# Mutations in an antibody Fv modelled against a Clostridium DUF3139 protein

The target was a DUF3139 domain-containing protein from Clostridium.

Target sequence: MKIFQKKYIFITIFILLAFNNIFLRYRIFSIGDQKEREQILSSTIWKLHKEGYDAKEIKNITVQYNALKGGLLPYEVLVVFSTNPSRAYLYSWVDVHKKGKEVERIGECASNF

Starting Fv: VH: QVQLQQSGPELVKPGASVKMSCKASGYTFTRYNIGWVKQRTGQGLEWIGEIDPGNGNTYYNEKFKDKATLTADKSSNTAYMQLSSLTSEDSAVYFCAREGNLPLGGFAYWGQGTTVTVSS VL: DIELTQSPASLSASVGETVTITCRASGNLYKHLAWYQQKQGKSPQLLVYKASTLADGVPSRFSGSGSGTQYSLKINSLQPEDFGSYYCQHPNGNNTITFGGGTKLEIK

This is the structural model for those sequences.
Amino acid sequence: MKIFQKKYIFITIFILLAFNNIFLRYRIFSIGDQKEREQILSSTIWKLHKEGYDAKEIKNITVQYNALKGGLLPYEVLVVFSTNPSRAYLYSWVDVHKKGKEVERIGECASNF
Amino acid sequence: QVQLQQSGPELVKPGASVKMSCKASGYTFTRYNIGWVKQRTGQGLEWIGEIDPGNGNTYYNEKFKDKATLTADKSSNTAYMQLSSLTSEDSAVYFCAREGNLPLGGFAYWGQGTTVTVSS
Amino acid sequence: DIELTQSPASLSASVGETVTITCRASGNLYKHLAWYQQKQGKSPQLLVYKASTLADGVPSRFSGSGSGTQYSLKINSLQPEDFGSYYCQHPNGNNTITFGGGTKLEIK
């Protein structure tokens, strides 16, 4: 009985660790690198500020990551303005080497908030 | 240089349909929406709708939702508007326009207009 | 949707005069207002965006101002080429766009 319970405890712990590892790997694949997300987000906020937009005008700003996107620019920033909440504006790095750390508007899409 | 070249004038009969074009050049066609604007002789500007050429999504003024159909062809960098069930009220100049580079910056680039005349 | 009311509907002025055209909104625009000039038989042309930013190539005698629900376009020292129609415009929150009714500026 005690040996049998210890076996189940060890098996349970290993299963939980395996699920946790798989979950963490899935999260990294889904959301990307935290430093890269912070860098493009901060660059986009500075770009918007230089263009004359302030916090009151911005309803939502979100970093999107696509690990399956071809090329060198898997990160995009979606910007939603309060005056047109059904539309998101897409920003990405101007340059794949991030020279000058500048982003540009690369498109737009529908926004669900 | 961003350019929007529209198709030539159309003379059509009531009840018919017409399809006009707006050929874009000088930029990446899929990056910006193309808007469409109606102006009757001596009247103001009415926004009809716009299209996202990258994904084909459309947005319509409710007044024109059953009148106009917007499409785009990425391979030819051309947006289209079809007007159906034409009446004399549809006689107007129709413009295509592209927004400026900044979000919410207005229509910075305009086509020359396509005149539609509906004659009975 | 937000409604835009332009005034006056028409305006007569002489070359060299200063004129002001107004656009009143039914709700706060957060300065997302554009102004267009349209000369007879021509396409509209963007003059001002974000309430006060001049578009490229627009003469400095044009200026935009305003906030909230009240916006103005001022034309200093009118030139012969400034006569025509003027429209304000705002994007709505449902991906639609509203134009004002227009102001026709005529030579006196």

The site on the target comprised strand residues F81, R87, Y89, Y91 and E104 through C109, helical residues E51 and E57, and loop residues Y53, T83, N84 and S86. Antibody residues are marked HC (heavy chain) or LC (light chain) and numbered sequentially along each chain, not by an antibody scheme. All structures and changes in binding described here were computed, and none was measured.

Each mutant was built on and compared with the baseline, the best design up to that point. The first baseline was the starting Fv, which could not be placed reliably on the target.

## CDR-H2, CDR-H3 and the light-chain loops

The first mutant combined HC Y59D in CDR-H2, HC N101D in CDR-H3 and LC N95T in CDR-L3, and its predicted affinity was lower. Neither it nor the starting Fv had a dependable pose, so contacts could not explain the difference.

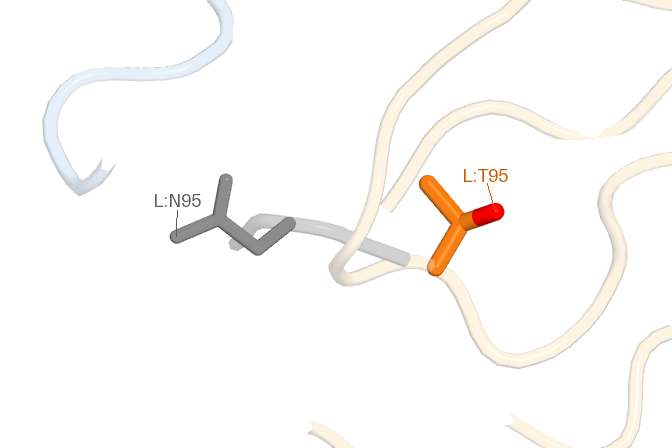
LC N95T, with the old binder laid onto the new pose, shows the old side chain in gray and the new in orange; target residues, blue in close-ups, are too distant to be drawn here. Only one of the repeated predictions is pictured each time, with dashes for its possible hydrogen bonds; some don't hold up in repeat predictions, and the text doesn't count them.

HC D52N in CDR-H2, HC L102S in CDR-H3 and LC K50F in CDR-L2 together gave much higher predicted affinity and formed the new baseline. A defined pose emerged. HC N52 hydrogen-bonded to the backbone and side chain of target E108, HC S102 hydrogen-bonded to target E51, and LC F50 lay against target G52 and Y53. The amide plausibly removed repulsion from E108, while the hydroxyl suited an acidic neighbor and the phenyl ring an aromatic one. Their individual contributions were not separated.

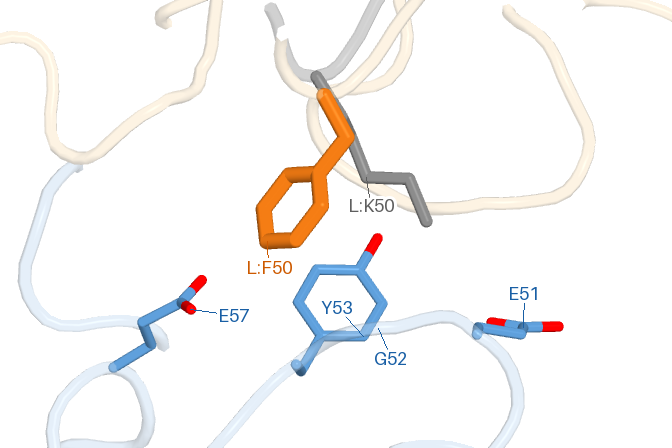
LC K50F is shown with target E51, G52, Y53 and E57.

Predicted affinity was much lower with HC Y59K in CDR-H2, HC E99D in CDR-H3 and LC Y30L in CDR-L1. In the baseline, HC Y59 rested against target R87, HC E99 formed a salt bridge with target R105, and LC Y30 contacted target T83. The mutant had no reliable pose and was discarded. Lysine may have been repelled by R87, aspartate may have been too short for the bridge, or leucine may have fitted T83 less well than a flat ring.

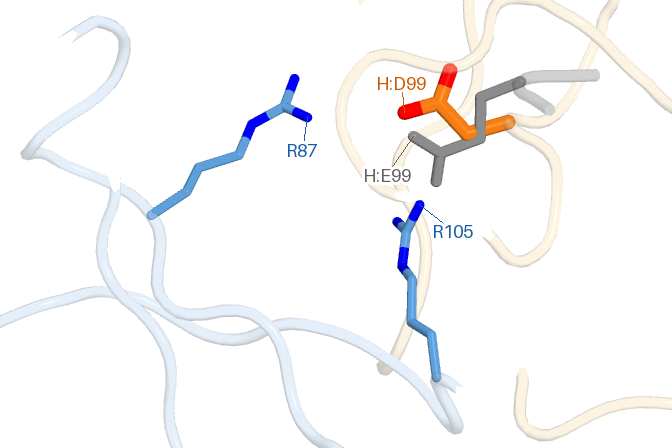
HC E99D appears beside target R87 and R105.

## Around the target's E104–E108 strand

The CDR-H1 mutations HC R31Y and HC Y32R raised predicted affinity, and both were carried forward. HC position 31 lost its salt bridge to target E104 but stayed against target I106. HC R32 kept the tyrosine's packing with target R105 and added a hydrogen bond to its backbone, despite bringing like charges close. Nearby, R105 gained a backbone hydrogen bond with HC N101 and packing with HC P103, while losing its packing with HC E99. The gains around R105 may have outweighed the costs, although neither mutation was tested alone.

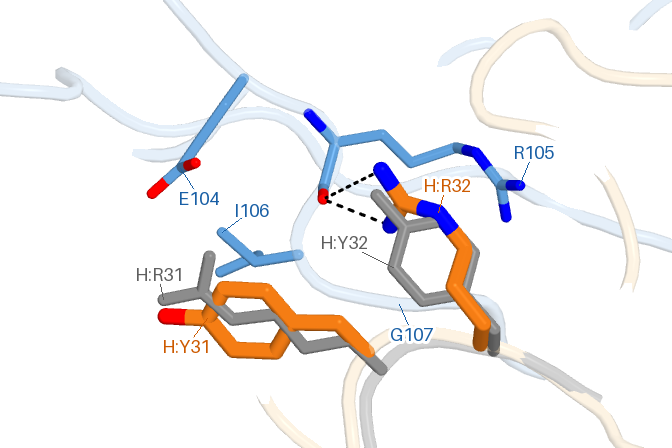
HC R31Y and HC Y32R are shown with target E104, R105, I106 and G107.

Pairing HC N101E in CDR-H3 with LC H32N in CDR-L1 lowered predicted affinity sharply. HC N101 had made a backbone hydrogen bond with target R105, and LC H32 had hydrogen-bonded to target E57 and T83 while packing against the latter. The mutant could not be placed with confidence. The smaller asparagine may have failed to span E57 and T83, but the glutamate could also have been responsible.

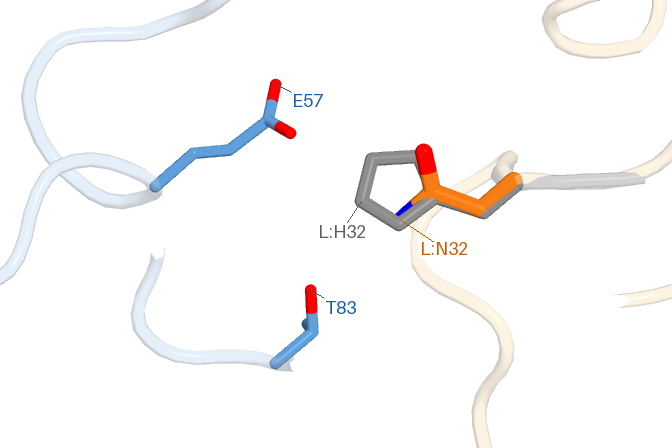
LC H32N, laid onto the baseline pose, is shown with target E57 and T83.

A mutant carrying HC N33Y in CDR-H1 with HC E99I and HC S102D in CDR-H3 had much lower predicted affinity. Previously, HC N33 had hydrogen-bonded to target E108, HC E99 had paired with target R105, and HC S102 had grazed target E51 and Y53. No dependable pose remained. Isoleucine could not form the salt bridge, tyrosine may have crowded E108, and aspartate probably put a negative charge near E51.

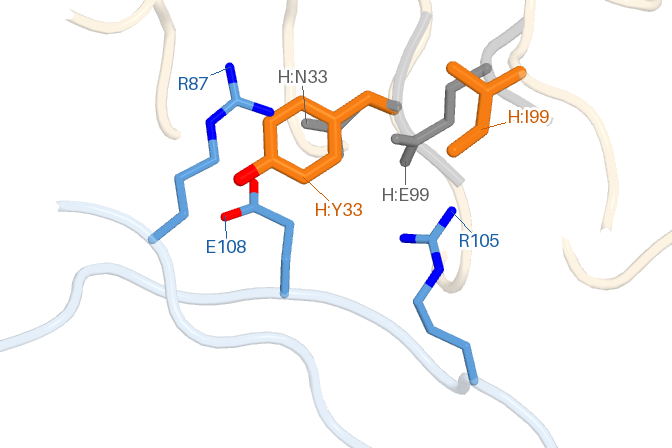
HC N33Y and HC E99I are overlaid on the baseline pose with target R87, R105 and E108.

## The aromatic patch and the T83–R87 segment

With HC P103L in CDR-H3 and LC F50I in CDR-L2, predicted affinity fell far below the baseline. Leucine retained the proline's packing against target F81, Y89 and R105 but lost its backbone hydrogen bond with target Y53. LC I50 only brushed target E51 and G52, whereas the phenylalanine had lain against Y53. HC L104 and LC H32 picked up contact with Y53, but hydrogen bonds were lost between HC N52 and target E108, HC N101 and target R105, and LC N95 and target N84. Such scattered losses suggested that the whole interface had shifted.

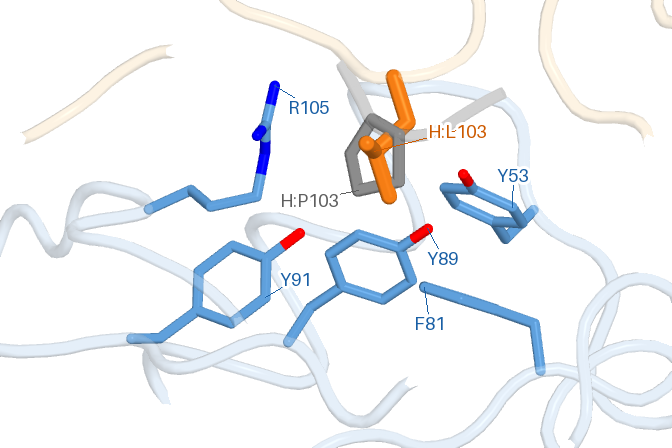
HC P103L is shown among target Y53, F81, Y89, Y91 and R105.

HC Y31N, HC P103G and LC N95T, spanning CDR-H1, CDR-H3 and CDR-L3, gave much lower predicted affinity. HC Y31 had contacted target I106, HC P103 had sat against the aromatic patch, and LC N95 had hydrogen-bonded to target N84, S86 and R87. The mutant lacked a reliable pose. Glycine offered neither the ring surface nor the rigidity of proline, and the branched threonine probably could not reproduce the amide's bonds.

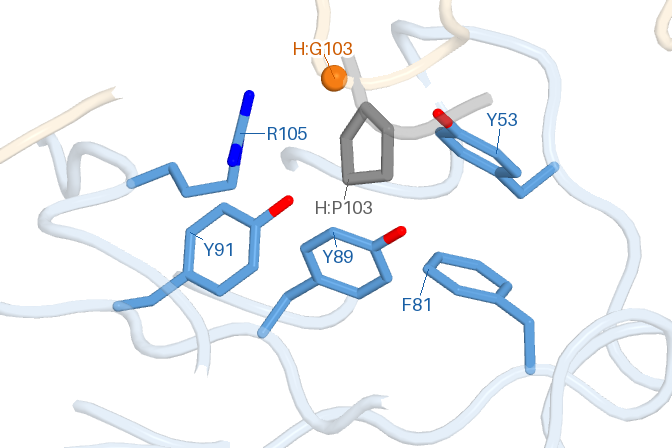
HC P103G, laid onto the baseline pose, appears with target Y53, F81, Y89, Y91 and R105.

Combining HC N52D in CDR-H2, HC S102I in CDR-H3 and LC N95H in CDR-L3 caused a large drop in predicted affinity. The pose became uncertain, leaving only the old contacts as a guide. Aspartate replaced an amide bonded to target E108 and likely repelled that acid. Isoleucine added nonpolar bulk near target E51, and histidine may have fitted poorly where LC N95 had bonded to target N84, S86 and R87.

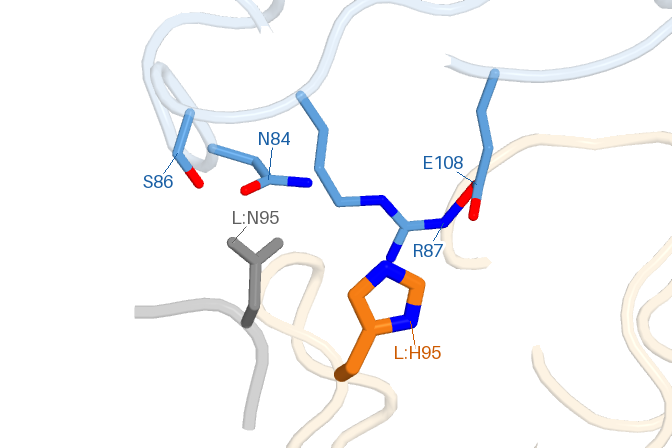
LC N95H is shown with target N84, S86, R87 and E108.

For HC G100Y in CDR-H3 with LC Y30F in CDR-L1, predicted affinity was much lower. HC G100 had formed a backbone hydrogen bond with target R105, and LC Y30 had leaned on target T83. No trustworthy pose was found. The LC mutation removed only a hydroxyl, so a bulky ring in place of glycine seemed the likelier cause, though it was not isolated.

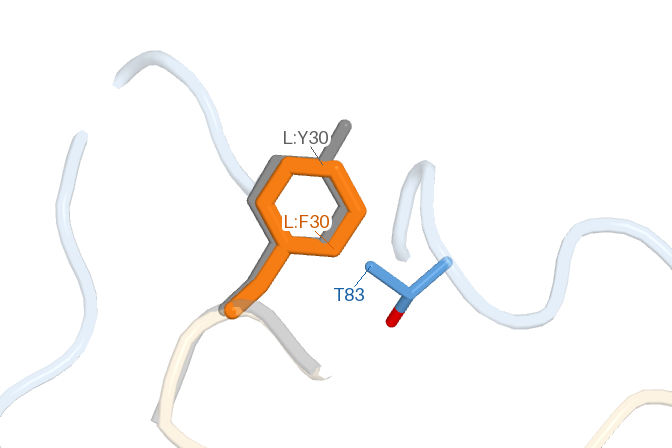
LC Y30F is overlaid on the baseline pose beside target T83.

The CDR-H2 pair HC E50Y and HC N55L greatly lowered predicted affinity. The salt bridge from HC E50 to target R87 gave way to a glancing tyrosine contact, while HC position 55 remained at the fringe of target E108 and C109. HC N52 and HC Y59 lost hydrogen bonds to E108, HC Y59 lost its packing with R87, and HC E99 came close to the like-charged E108. The salt bridge may therefore have helped organize the surrounding polar contacts.

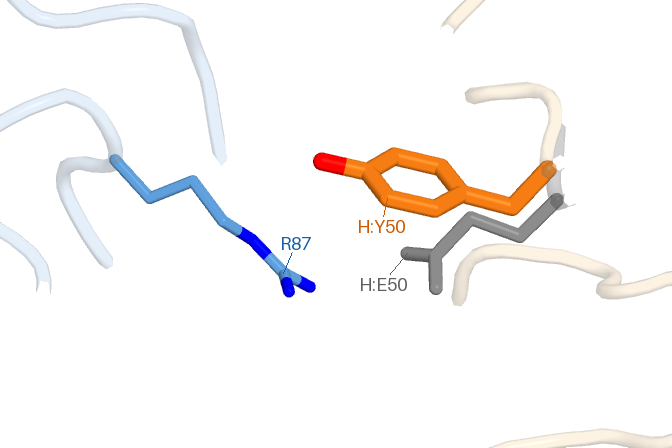
HC E50Y is shown beside target R87.

HC E99D in CDR-H3 and LC G93K in CDR-L3 yielded much lower predicted affinity, and the baseline again stood. HC E99 had bridged to target R105, and LC G93 had lightly touched target T83 through S86. The mutant had no dependable pose. Lysine may have crowded that loop, although both mutants containing HC E99D fared poorly, consistent with a need for glutamate's reach.

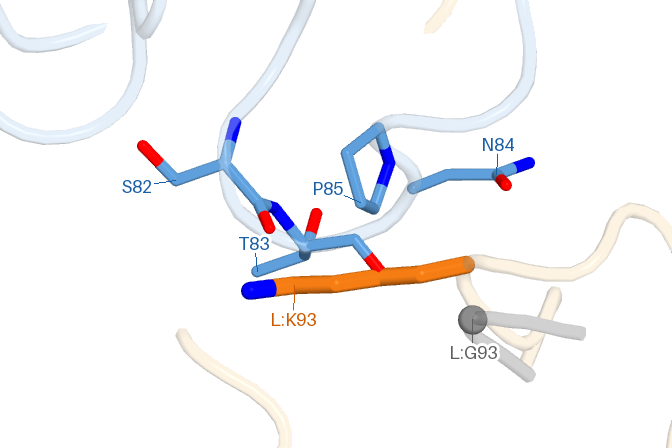
LC G93K, laid onto the baseline pose, appears with target S82, T83, N84 and P85.

## CDR-H1, CDR-H3 and their light-chain neighbors

Predicted affinity was higher with HC Y31R in CDR-H1 and HC N101D in CDR-H3, and this mutant became the baseline. HC R31 regained the salt bridge to target E104 and kept its contact with target I106, now alongside HC R32. HC D101 made only marginal contact with target R105 in place of the earlier backbone hydrogen bond, and HC Y59 lost its bond to target E108. The restored bridge was the most visible explanation, but an acid near R105 could also have helped.

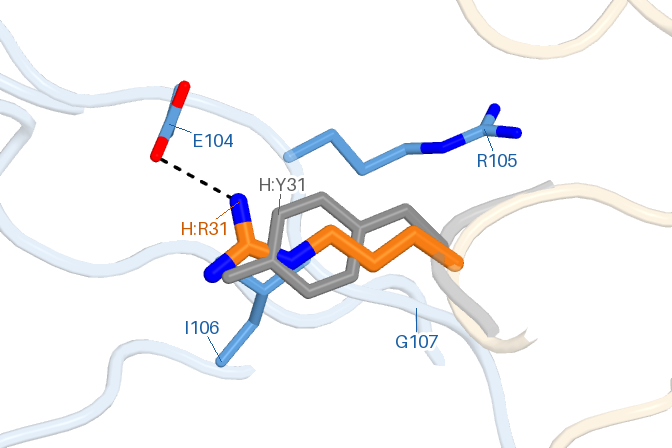
HC Y31R is shown with target E104, R105, I106 and G107.

HC R31Y in CDR-H1 with LC L29I in CDR-L1 left predicted affinity much lower. Tyrosine still met target I106 but gave up the bridge to target E104, and LC position 29 had no stable target contact before or after. This supported arginine at HC 31 and suggested that the earlier gain with HC R31Y had come from HC Y32R. An indirect effect of LC I29 on loop shape remained possible.

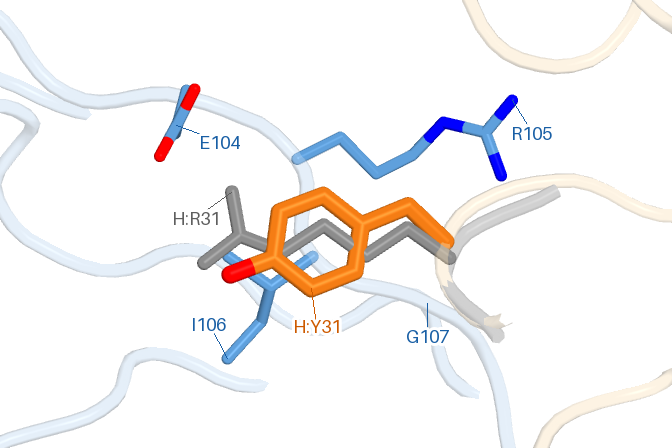
HC R31Y appears with target E104, R105, I106 and G107.

The mutant with HC S102G in CDR-H3 and LC N95T in CDR-L3 showed much lower predicted affinity. Glycine lost the serine's hydrogen bond to target E51 and only skimmed target Y53 and R105. Threonine made no lasting contact where asparagine had bonded to target N84, S86 and R87, and LC H32 lost its packing with target T83. New contacts from HC Y59, HC P103 and LC Y30 to target E108, Y91 and E57, respectively, apparently did not compensate.

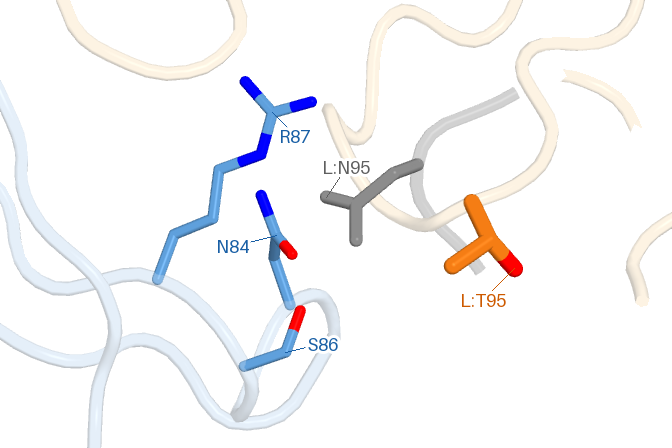
LC N95T is shown with target N84, S86 and R87.

## The complete interface

The best design was the baseline established by HC Y31R and HC N101D. It differed from the start by HC Y32R, HC D52N, HC N101D, HC L102S and LC K50F, and had a confidently modelled interface and much higher predicted affinity.

Final Fv: VH: QVQLQQSGPELVKPGASVKMSCKASGYTFTRRNIGWVKQRTGQGLEWIGEINPGNGNTYYNEKFKDKATLTADKSSNTAYMQLSSLTSEDSAVYFCAREGDSPLGGFAYWGQGTTVTVSS VL: DIELTQSPASLSASVGETVTITCRASGNLYKHLAWYQQKQGKSPQLLVYFASTLADGVPSRFSGSGSGTQYSLKINSLQPEDFGSYYCQHPNGNNTITFGGGTKLEIK

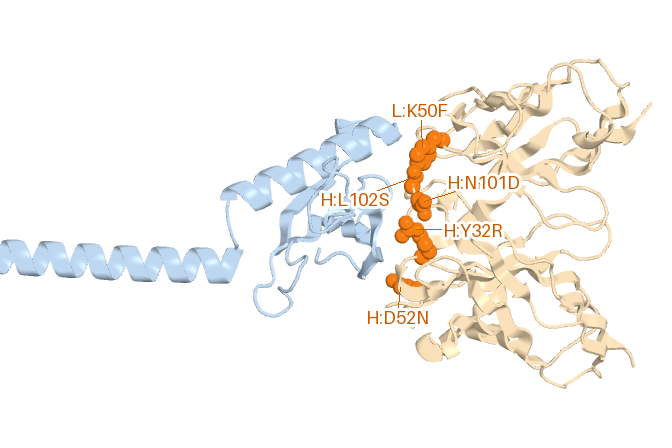
The whole final complex shows the target in pale blue, the binder in pale orange and the side chains that differ from the start as orange spheres.

The predictions favored complementary charges: arginine at HC 31 for target E104, and glutamates at HC 50 and HC 99 for target R87 and R105. HC R32 was an exception, reaching the R105 backbone despite its like charge. They also favored neutral hydrogen-bonding groups, with asparagines at HC 33 and HC 52 for target E108, serine at HC 102 for target E51, histidine at LC 32 for target E57, and asparagine at LC 95 for target N84, S86 and R87. The preferred packing placed HC P103 against target F81 and Y89, HC L104 against F81, and the rings of LC F50, LC Y30 and HC Y59 against target Y53, T83 and R87, respectively.

The predictions disfavored acids facing target E108 or E51, shortening or removing the bridging glutamates, replacing HC P103 or LC N95, and adding bulk at HC G100 or LC G93. Because every mutant carried several mutations, each single-position preference remained an inference.